An exposed phenylalanine on a surface loop is the landmark of this site, an aromatic face that a binder can cover. It belongs to TSSK from the mussel Mytilus coruscus, shown here as a sequence that may be one domain of a longer protein. The binder is a 65-residue helical miniprotein. Every structure here is a model, and every verdict on binding is a computed estimate, not a measurement.

Target sequence: MNENGLMSVEATLSLFSQIVKAVEYCHSIGIAHNDIKLENVLLSNGCVKLADFGFAKSSVIVAESEEFCGTLPYAAPEVIMGMEHNTMKADMWSMGVMLYVMLFGAFPFSDSDATSMVQAQISNTLSFPENTNEMLKSLVSSMLEPFVEKRADASSVRLALSQF

Starting binder sequence: MSRIKEMLIYVLRGKGYSFLIDEVYRIEDDDEVFEYLANYLRERGDERSMKLLDLVYIVYEALKQ

Predicted complex (target, then binder):
Amino acid sequence: MNENGLMSVEATLSLFSQIVKAVEYCHSIGIAHNDIKLENVLLSNGCVKLADFGFAKSSVIVAESEEFCGTLPYAAPEVIMGMEHNTMKADMWSMGVMLYVMLFGAFPFSDSDATSMVQAQISNTLSFPENTNEMLKSLVSSMLEPFVEKRADASSVRLALSQF
Amino acid sequence: MSRIKEMLIYVLRGKGYSFLIDEVYRIEDDDEVFEYLANYLRERGDERSMKLLDLVYIVYEALKQ
Repeated sequence: MNENGLMSVEATLSLFSQIVKAVEYCHSIGIAHNDIKLENVLLSNGCVKLADFGFAKSSVIVAESEEFCGTLPYAAPEVIMGMEHNTMKADMWSMGVMLYVMLFGAFPFSDSDATSMVQAQISNTLSFPENTNEMLKSLVSSMLEPFVEKRADASSVRLALSQF
Repeated sequence: MSRIKEMLIYVLRGKGYSFLIDEVYRIEDDDEVFEYLANYLRERGDERSMKLLDLVYIVYEALKQ
């Protein structure tokens, strides 16, 4: 544990890699988690397990809606806006938030209401602490990409992690 | 294409307003795109259109900077 009470970058990426593998598997069989957050990550005998599939669905595309479901700090902008969306890509936004929290101990976007949250998410103001490794910035930014079609999927994140 | 237009088109598609996208493509100025959408949605005036207008405003304000 470093001087800030956070795991080392190496330990964080090792743990995150296990989570990505679990998410990649689920996505490969057509299942999205829909509530990815640190509270749903369990450690057992040196292994990482993703829990609480209570929101998990086999549908890749969710219809437009007026209601938001999920955990606001982890929710993708398209989910908060109630857009028809790709649930697997929404999972990958939440993965980006989770990695950011694991690395830095704070949410990348922290606001009290949905409107302010969406504005922060789609603006070009994602910031990182000074001296953050450029590969880490790139990896996090690839998941915290507001345009779903440009956002990294689980396979590309797993591949990027292999370069660390 | 501007980031404002790109995001507005994305939102229009995701909220079931794809029929507006062709005109958004044709309008070059981002302020004119915003006014076009705002005028259209305001004239319809129903609850769904007014909620989309809120999203259009959020996107425009977030990205015009």

The landmark is the target's Phe147. Around it lie Pro146, Val148 and the positive Lys150, then a helix carrying Thr115, Val118, Gln119 and Ile122, and a rim with Glu64, Glu66, Met81 and Met83. The binder met this surface with its first and fourth helices. Each candidate below was compared with the reference, the best design so far, and replaced it only if predicted to bind better.

## Arg48Glu with Ala62Val

This candidate changed two residues of the binder's fourth helix, and the pair was expected to reduce affinity greatly. In the reference, Arg48 sat near the target's Glu64 with little contact, while Ala62 lay against Gln119 and Ile122. The model found no reliable placement for the candidate, so its new contacts cannot be read. Glu48 would probably have repelled Glu64, but the share of each replacement is unknown. The reference stayed.

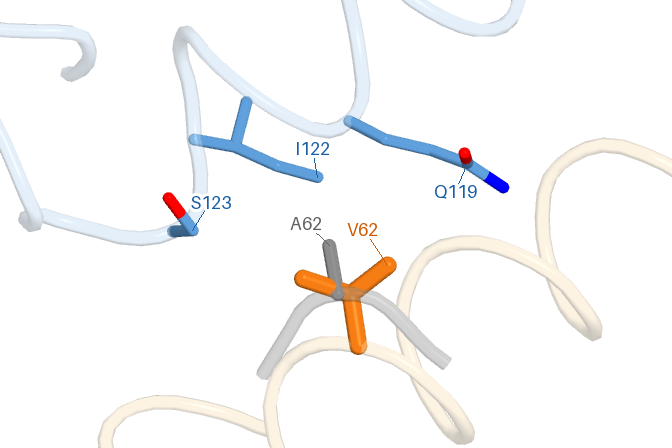
Close-up of Ala62Val, with the old side chain in gray, the new one in orange and the target's Gln119, Ile122 and Ser123 in blue. Throughout, dashed lines are the polar contacts of just the one model drawn; the text counts only contacts that most of the models share.

## Glu6Met with Ile58Tyr

Together, these replacements in the first and fourth helices were predicted to be severely harmful. Glu6 had touched the target's Phe147 and formed a salt bridge with Lys150; Ile58 had covered Thr115, Val118 and Gln119. No trustworthy pose emerged. Methionine has no charge to pair with Lys150, which may be part of the cost, though the bulkier Tyr58 could equally be to blame. The reference was kept.

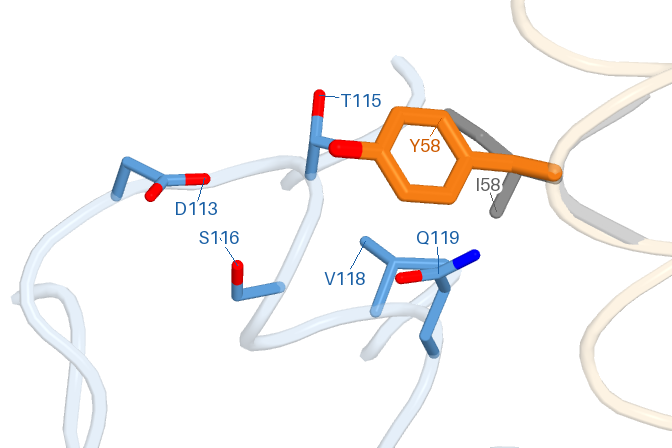
Close-up of Ile58Tyr, laid onto the earlier design's pose, with the target's Asp113, Thr115, Ser116, Val118 and Gln119.

## Gln65Asn

Replacing the binder's last residue was predicted to be harmless, with binding about level with the reference. Neither Gln65 nor Asn65 held any steady contact with the target. A swap between two similar polar side chains, away from the interface, would be expected to matter little. The reference did not change.

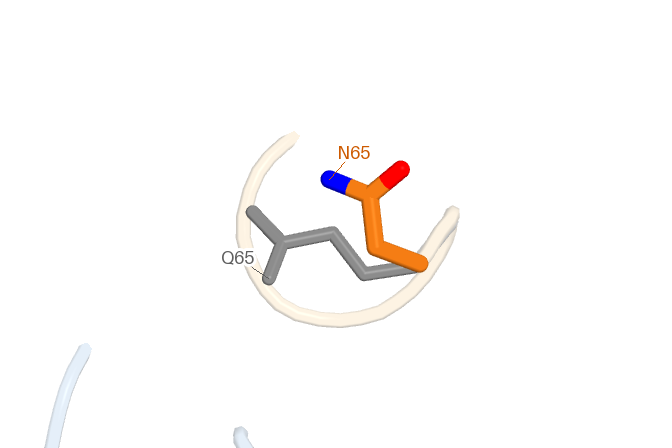
Close-up of Gln65Asn, where no target residue is close enough to be drawn.

## Tyr10Trp with Lys51Asn

This pair was predicted to bind worse than the reference. On the first helix, Tyr10 had touched the target's Met83 and Val148; Trp10 kept both and added Glu78 and Met81. On the fourth helix, Lys51 had formed a salt bridge with Glu66, and Asn51 made no steady contact. Nearby, Leu63 gained Ile122 as Val59 lost it. Asparagine carries no charge to answer Glu66, a plausible reason for the decline, but the two replacements were not separated. The reference stood.

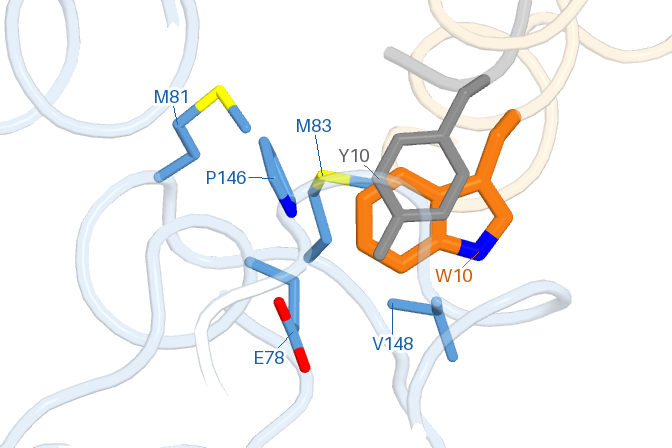
Close-up of Tyr10Trp, with the target's Glu78, Met81, Met83, Pro146 and Val148.

## Tyr10Arg with Ile58Ser

Again the reference was retained, because this double replacement was expected to hurt. Arg10 moved to the target's Phe147 and formed a salt bridge with Glu149, giving up Met83 and Val148. Ser58 kept only Gln119 of the three residues Ile58 had covered. Met7 gained Pro146, whereas Val11 lost Met81 and Lys51 lost its close packing against Glu66. Serine is small and polar, so it probably covered the greasy patch poorly, but Arg10 may have contributed too.

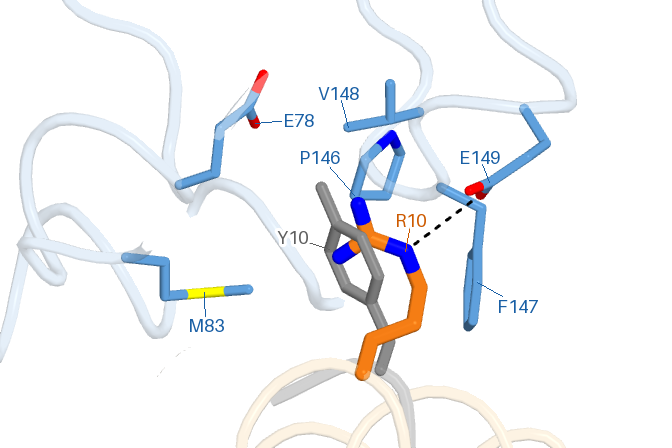
Close-up of Tyr10Arg, with the target's Glu78, Met83, Pro146, Phe147, Val148 and Glu149.

## Leu55Asn with Ala62Leu

Two more replacements on the fourth helix were, as a pair, predicted to bind far worse. Leu55 had rested against the target's Met81, and Ala62 against Gln119 and Ile122. The candidate gave no dependable pose to compare. Polar Asn55 is a poor match for greasy Met81, which may explain some of the loss; the larger Leu62 may explain the rest. Neither was carried forward.

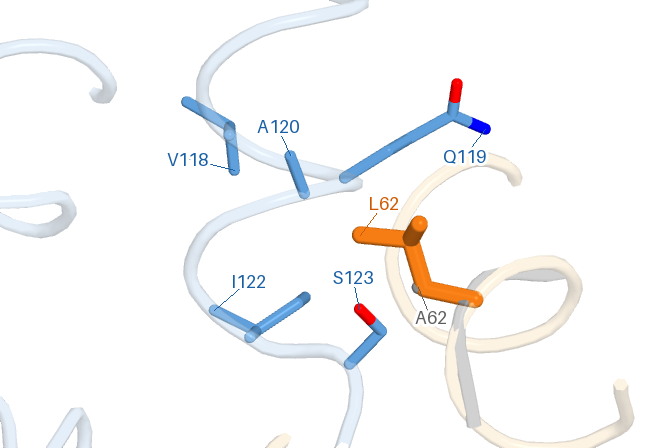
Close-up of Ala62Leu, laid onto the earlier design's pose, with the target's Val118, Gln119, Ala120, Ile122 and Ser123.

## Lys51Arg with Lys64Val

This fourth-helix pair was expected to enhance affinity, and both replacements were carried into a new reference. Arg51 kept the contact and salt bridge that Lys51 had made with the target's Glu66, as its positive charge would allow. Position 64 had no steady contact before or after. The listed contacts therefore do not explain the gain, nor show which replacement supplied it.

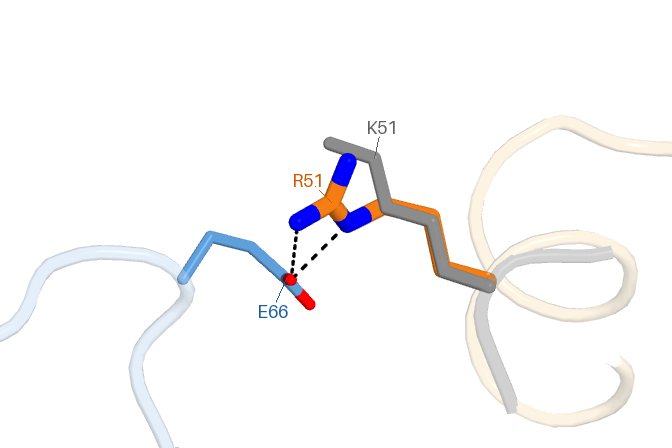
Close-up of Lys51Arg, with the target's Glu66.

## Lys15Gln

This single replacement on the first helix was predicted to be severely harmful. Lys15 had touched the target's Glu64 and Met83, formed a salt bridge with Glu64, and used its side chain to hydrogen-bond to the backbone of Met81 and Gly82. The candidate yielded no pose firm enough to interpret. Glutamine is polar but uncharged, so the lost charge pairing with Glu64 is the likeliest reason. The reference remained.

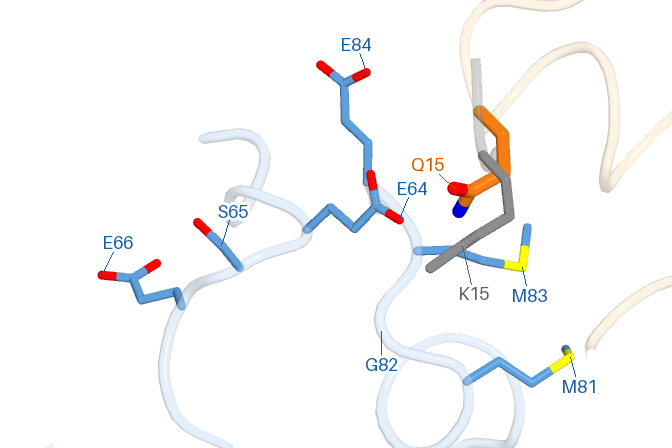
Close-up of Lys15Gln, with the target's Glu64, Ser65, Glu66, Met81, Gly82, Met83 and Glu84.

## Tyr10Ile

Here the prediction was neither help nor harm, and the reference was kept. Its Tyr10 now touched the target's Met83 and Phe147, with side-chain hydrogen bonds to the backbone of Pro146 and Val148. Ile10 kept only Phe147. Elsewhere, Arg3 reached Phe147, Met7 reached Pro146 and Ala62 reached Ser123, while Arg3 lost a hydrogen bond to the backbone of Ile122 and Val59 lost its contact there. Isoleucine cannot hydrogen-bond through its side chain, but the new contacts may have offset that loss.

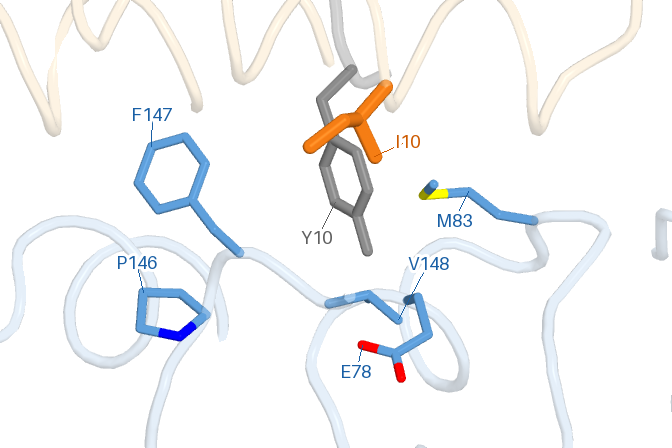
Close-up of Tyr10Ile, with the target's Glu78, Met83, Pro146, Phe147 and Val148.

## Lys15Leu with Val59Phe

The pair was expected to reduce affinity greatly. Lys15 held the same salt bridge and backbone hydrogen bonds described above, and Val59, on the fourth helix, touched the target's Ile122. The model could not place the candidate with confidence. Leucine, like glutamine, cannot pair with Glu64, which fits the earlier result at position 15; the effect of the larger Phe59 remains unknown. The reference was unchanged.

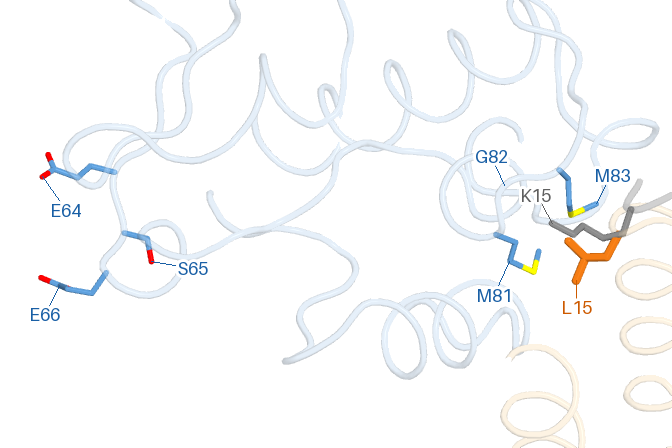
Close-up of Lys15Leu, with the target's Glu64, Ser65, Glu66, Met81, Gly82 and Met83.

## Tyr10Arg

Tried alone on the newer reference, this replacement was predicted to bind worse. Arg10 touched the target's Val148 and formed a salt bridge with Glu149, but lost Met83, Phe147 and the backbone hydrogen bonds. Arg3 gained Phe147, Met7 gained Pro146 and Val11 gained Met83; Arg3 lost its hydrogen bond at Ile122, and Val59 its contact there. One new charge pair apparently did not repay the losses, though the contacts alone cannot settle why. Tyr10 stayed.

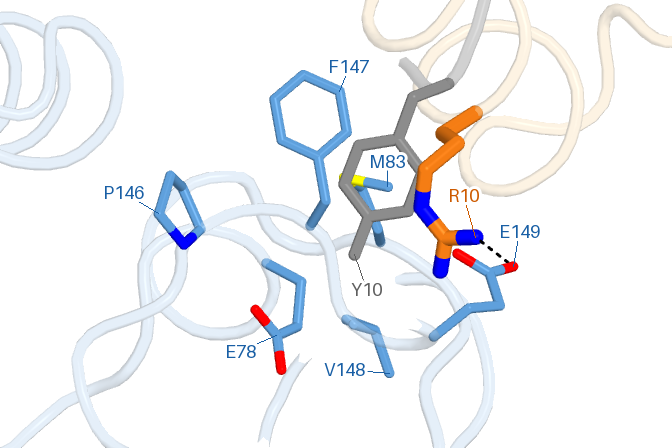
Close-up of Tyr10Arg on the newer reference, with the target's Glu78, Met83, Pro146, Phe147, Val148 and Glu149.

## Arg3Glu

Near the start of the first helix, this charge reversal was expected to hurt, so Arg3 was retained. Its side chain had hydrogen-bonded to the backbone of the target's Ile122; Glu3 touched Phe147 instead. Losing that bond may be the cost, but only tentatively, since the Ile10 candidate lost it too and came out level.

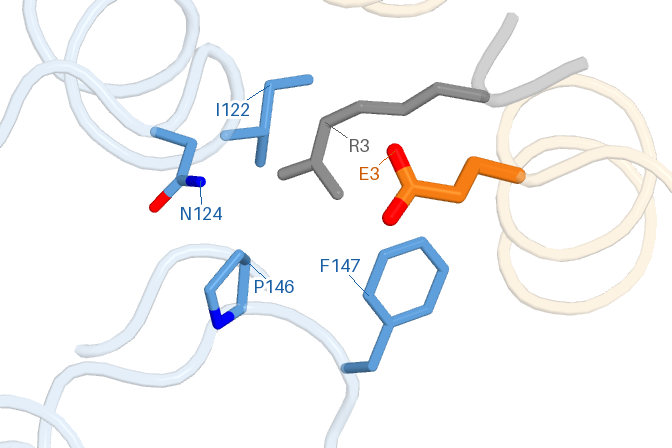
Close-up of Arg3Glu, with the target's Ile122, Asn124, Pro146 and Phe147.

## Gly14Arg with Ala62Thr

In combination, these replacements were predicted to be severely harmful. Gly14, on the first helix, used its backbone to hydrogen-bond with the backbone of the target's Glu84, and Ala62 touched Gln119 and Ile122. No pose was sound enough to show what became of either. Arginine is far larger than glycine and may have crowded this close approach, but Thr62 could share the blame. Neither was adopted.

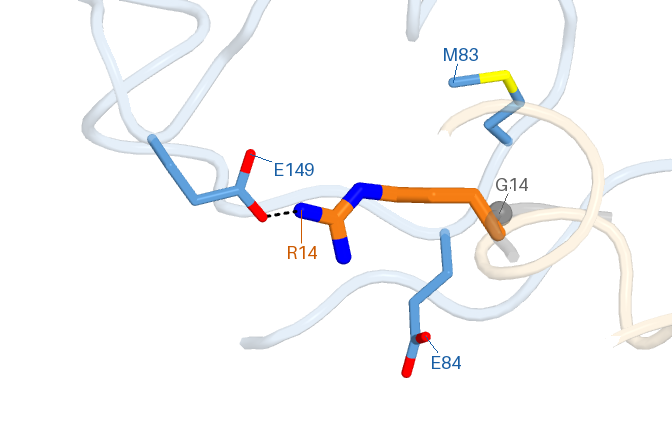
Close-up of Gly14Arg, with the target's Met83, Glu84 and Glu149.

## Tyr10Gln

This replacement was predicted to be helpful, and Gln10 entered the reference. It kept the side-chain hydrogen bonds to the backbone of the target's Pro146 and Val148 and rested against Val148, while giving up Met83 and Phe147. Arg3 gained Phe147 and Met7 gained Pro146. A plausible reading is that glutamine's polar side chain preserved the hydrogen bonds with less bulk than tyrosine.

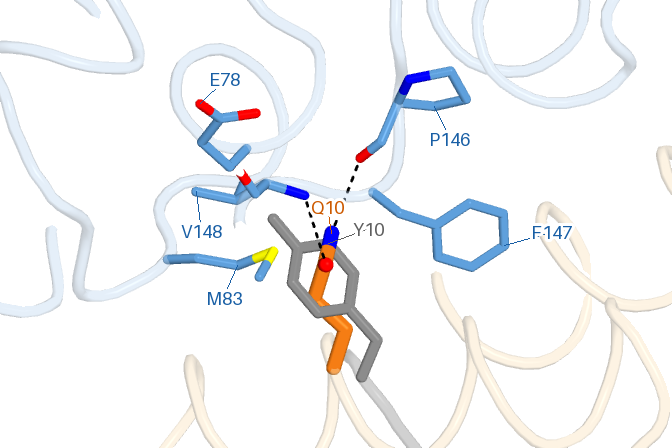
Close-up of Tyr10Gln, with the target's Glu78, Met83, Pro146, Phe147 and Val148.

## Glu23Arg

On the second helix, this charge reversal was predicted to be harmless, leaving binding about the same. Neither Glu23 nor Arg23 made steady contact with the target, so distance from the interface probably explains the result. The reference kept Glu23.

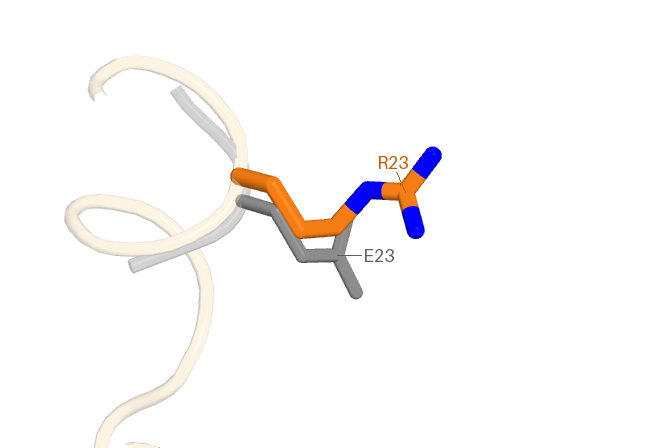
Close-up of Glu23Arg, where no target residue is close enough to be drawn.

## Met7Ser with Glu61Lys

The two replacements together were predicted to bind far worse. Met7, on the first helix, had covered the target's Ile122, Pro146 and Phe147, while Glu61, on the fourth, only came near Gln119. The new arrangement could not be modeled reliably. Small, polar Ser7 would be expected to fill that greasy site badly, though Lys61 was not ruled out. The reference held.

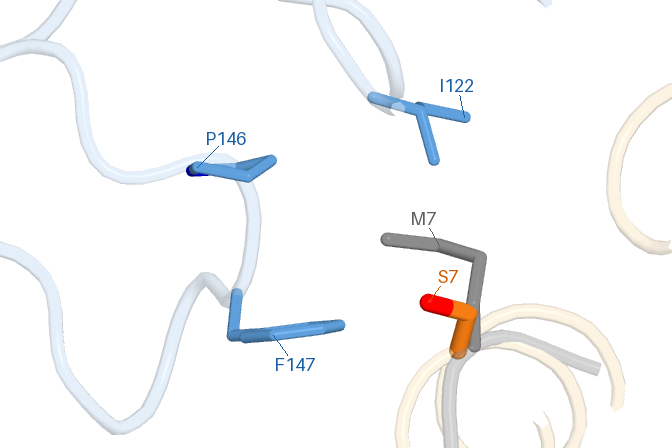
Close-up of Met7Ser, with the target's Ile122, Pro146 and Phe147.

## Met7Glu

Made alone, this replacement was expected to reduce affinity greatly. Glu7 lost the contacts Met7 had made and came close to the target's Glu145, which is also negative. Gln10 gained Phe147 and Leu63 gained Ile122, but Arg3 and Val59 lost those same residues. Placing a charge in a greasy site near a like charge probably accounts for the result. Met7 was retained.

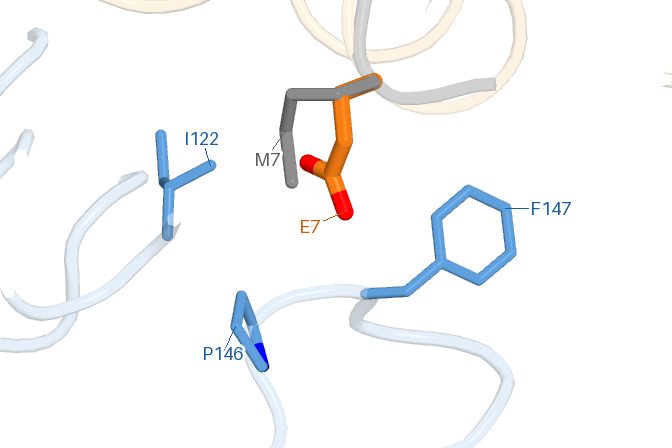
Close-up of Met7Glu, with the target's Ile122, Pro146 and Phe147.

## Glu6Phe with Gly14His

This first-helix pair was predicted to be severely harmful, and the reference was kept. Glu6 had touched the target's Phe147 and paired with Lys150; Gly14 had made its backbone hydrogen bond with Glu84. The candidate's pose was too uncertain to interpret. Phenylalanine cannot form the salt bridge with Lys150, a likely cost, but the bulk of His14 may matter as well.

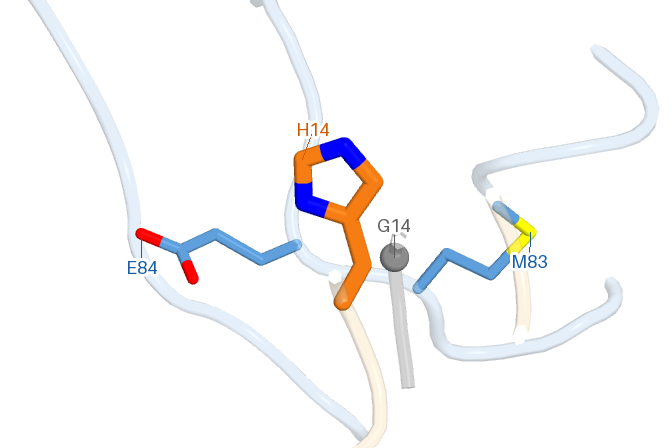
Close-up of Gly14His, with the target's Met83 and Glu84.

## What this target wants from a binder

The best design carried Tyr10Gln, Lys51Arg and Lys64Val, and was predicted to bind far better than the starting binder.

Final binder sequence: MSRIKEMLIQVLRGKGYSFLIDEVYRIEDDDEVFEYLANYLRERGDERSMRLLDLVYIVYEALVQ

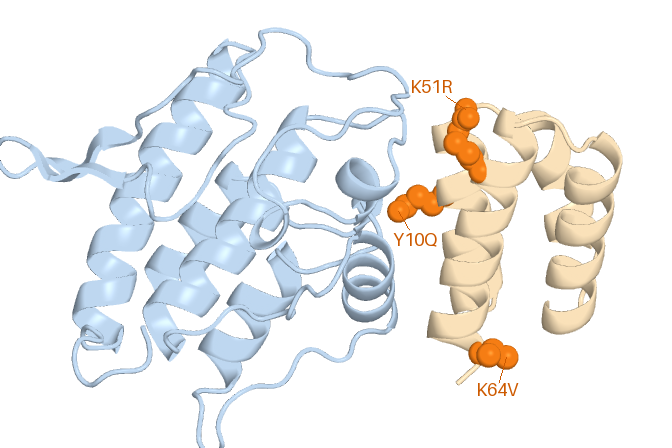
The whole final complex, with the target in pale blue, the binder in pale orange, and the side chains that differ from the start as orange spheres.

The predictions favored a positive charge toward the target's acidic rim. Lys15 facing Glu64 had the clearest support, since glutamine alone was severely harmful there. Arginine at 51 suited Glu66, though its gain came together with Lys64Val. Arg48 also paired with Glu64 in the final model.

Around Phe147, position 7 favored a large, greasy side chain and should avoid negative charge. Position 10 favored glutamine; isoleucine was level with tyrosine, and arginine was worse. Arg3 was preferred to glutamate. Glu6 appeared valuable opposite Lys150, but both of its replacements came with partners.

Against the helix bearing Ile122, and at Met81, the safest choice was to keep Leu55, Ile58, Val59 and small Ala62. Gly14 also looked best left without a side chain. These lessons are less certain, because every replacement at those five positions was paired with another. Positions 23 and 65, away from the target, tolerated the changes tried and offered no predicted gain.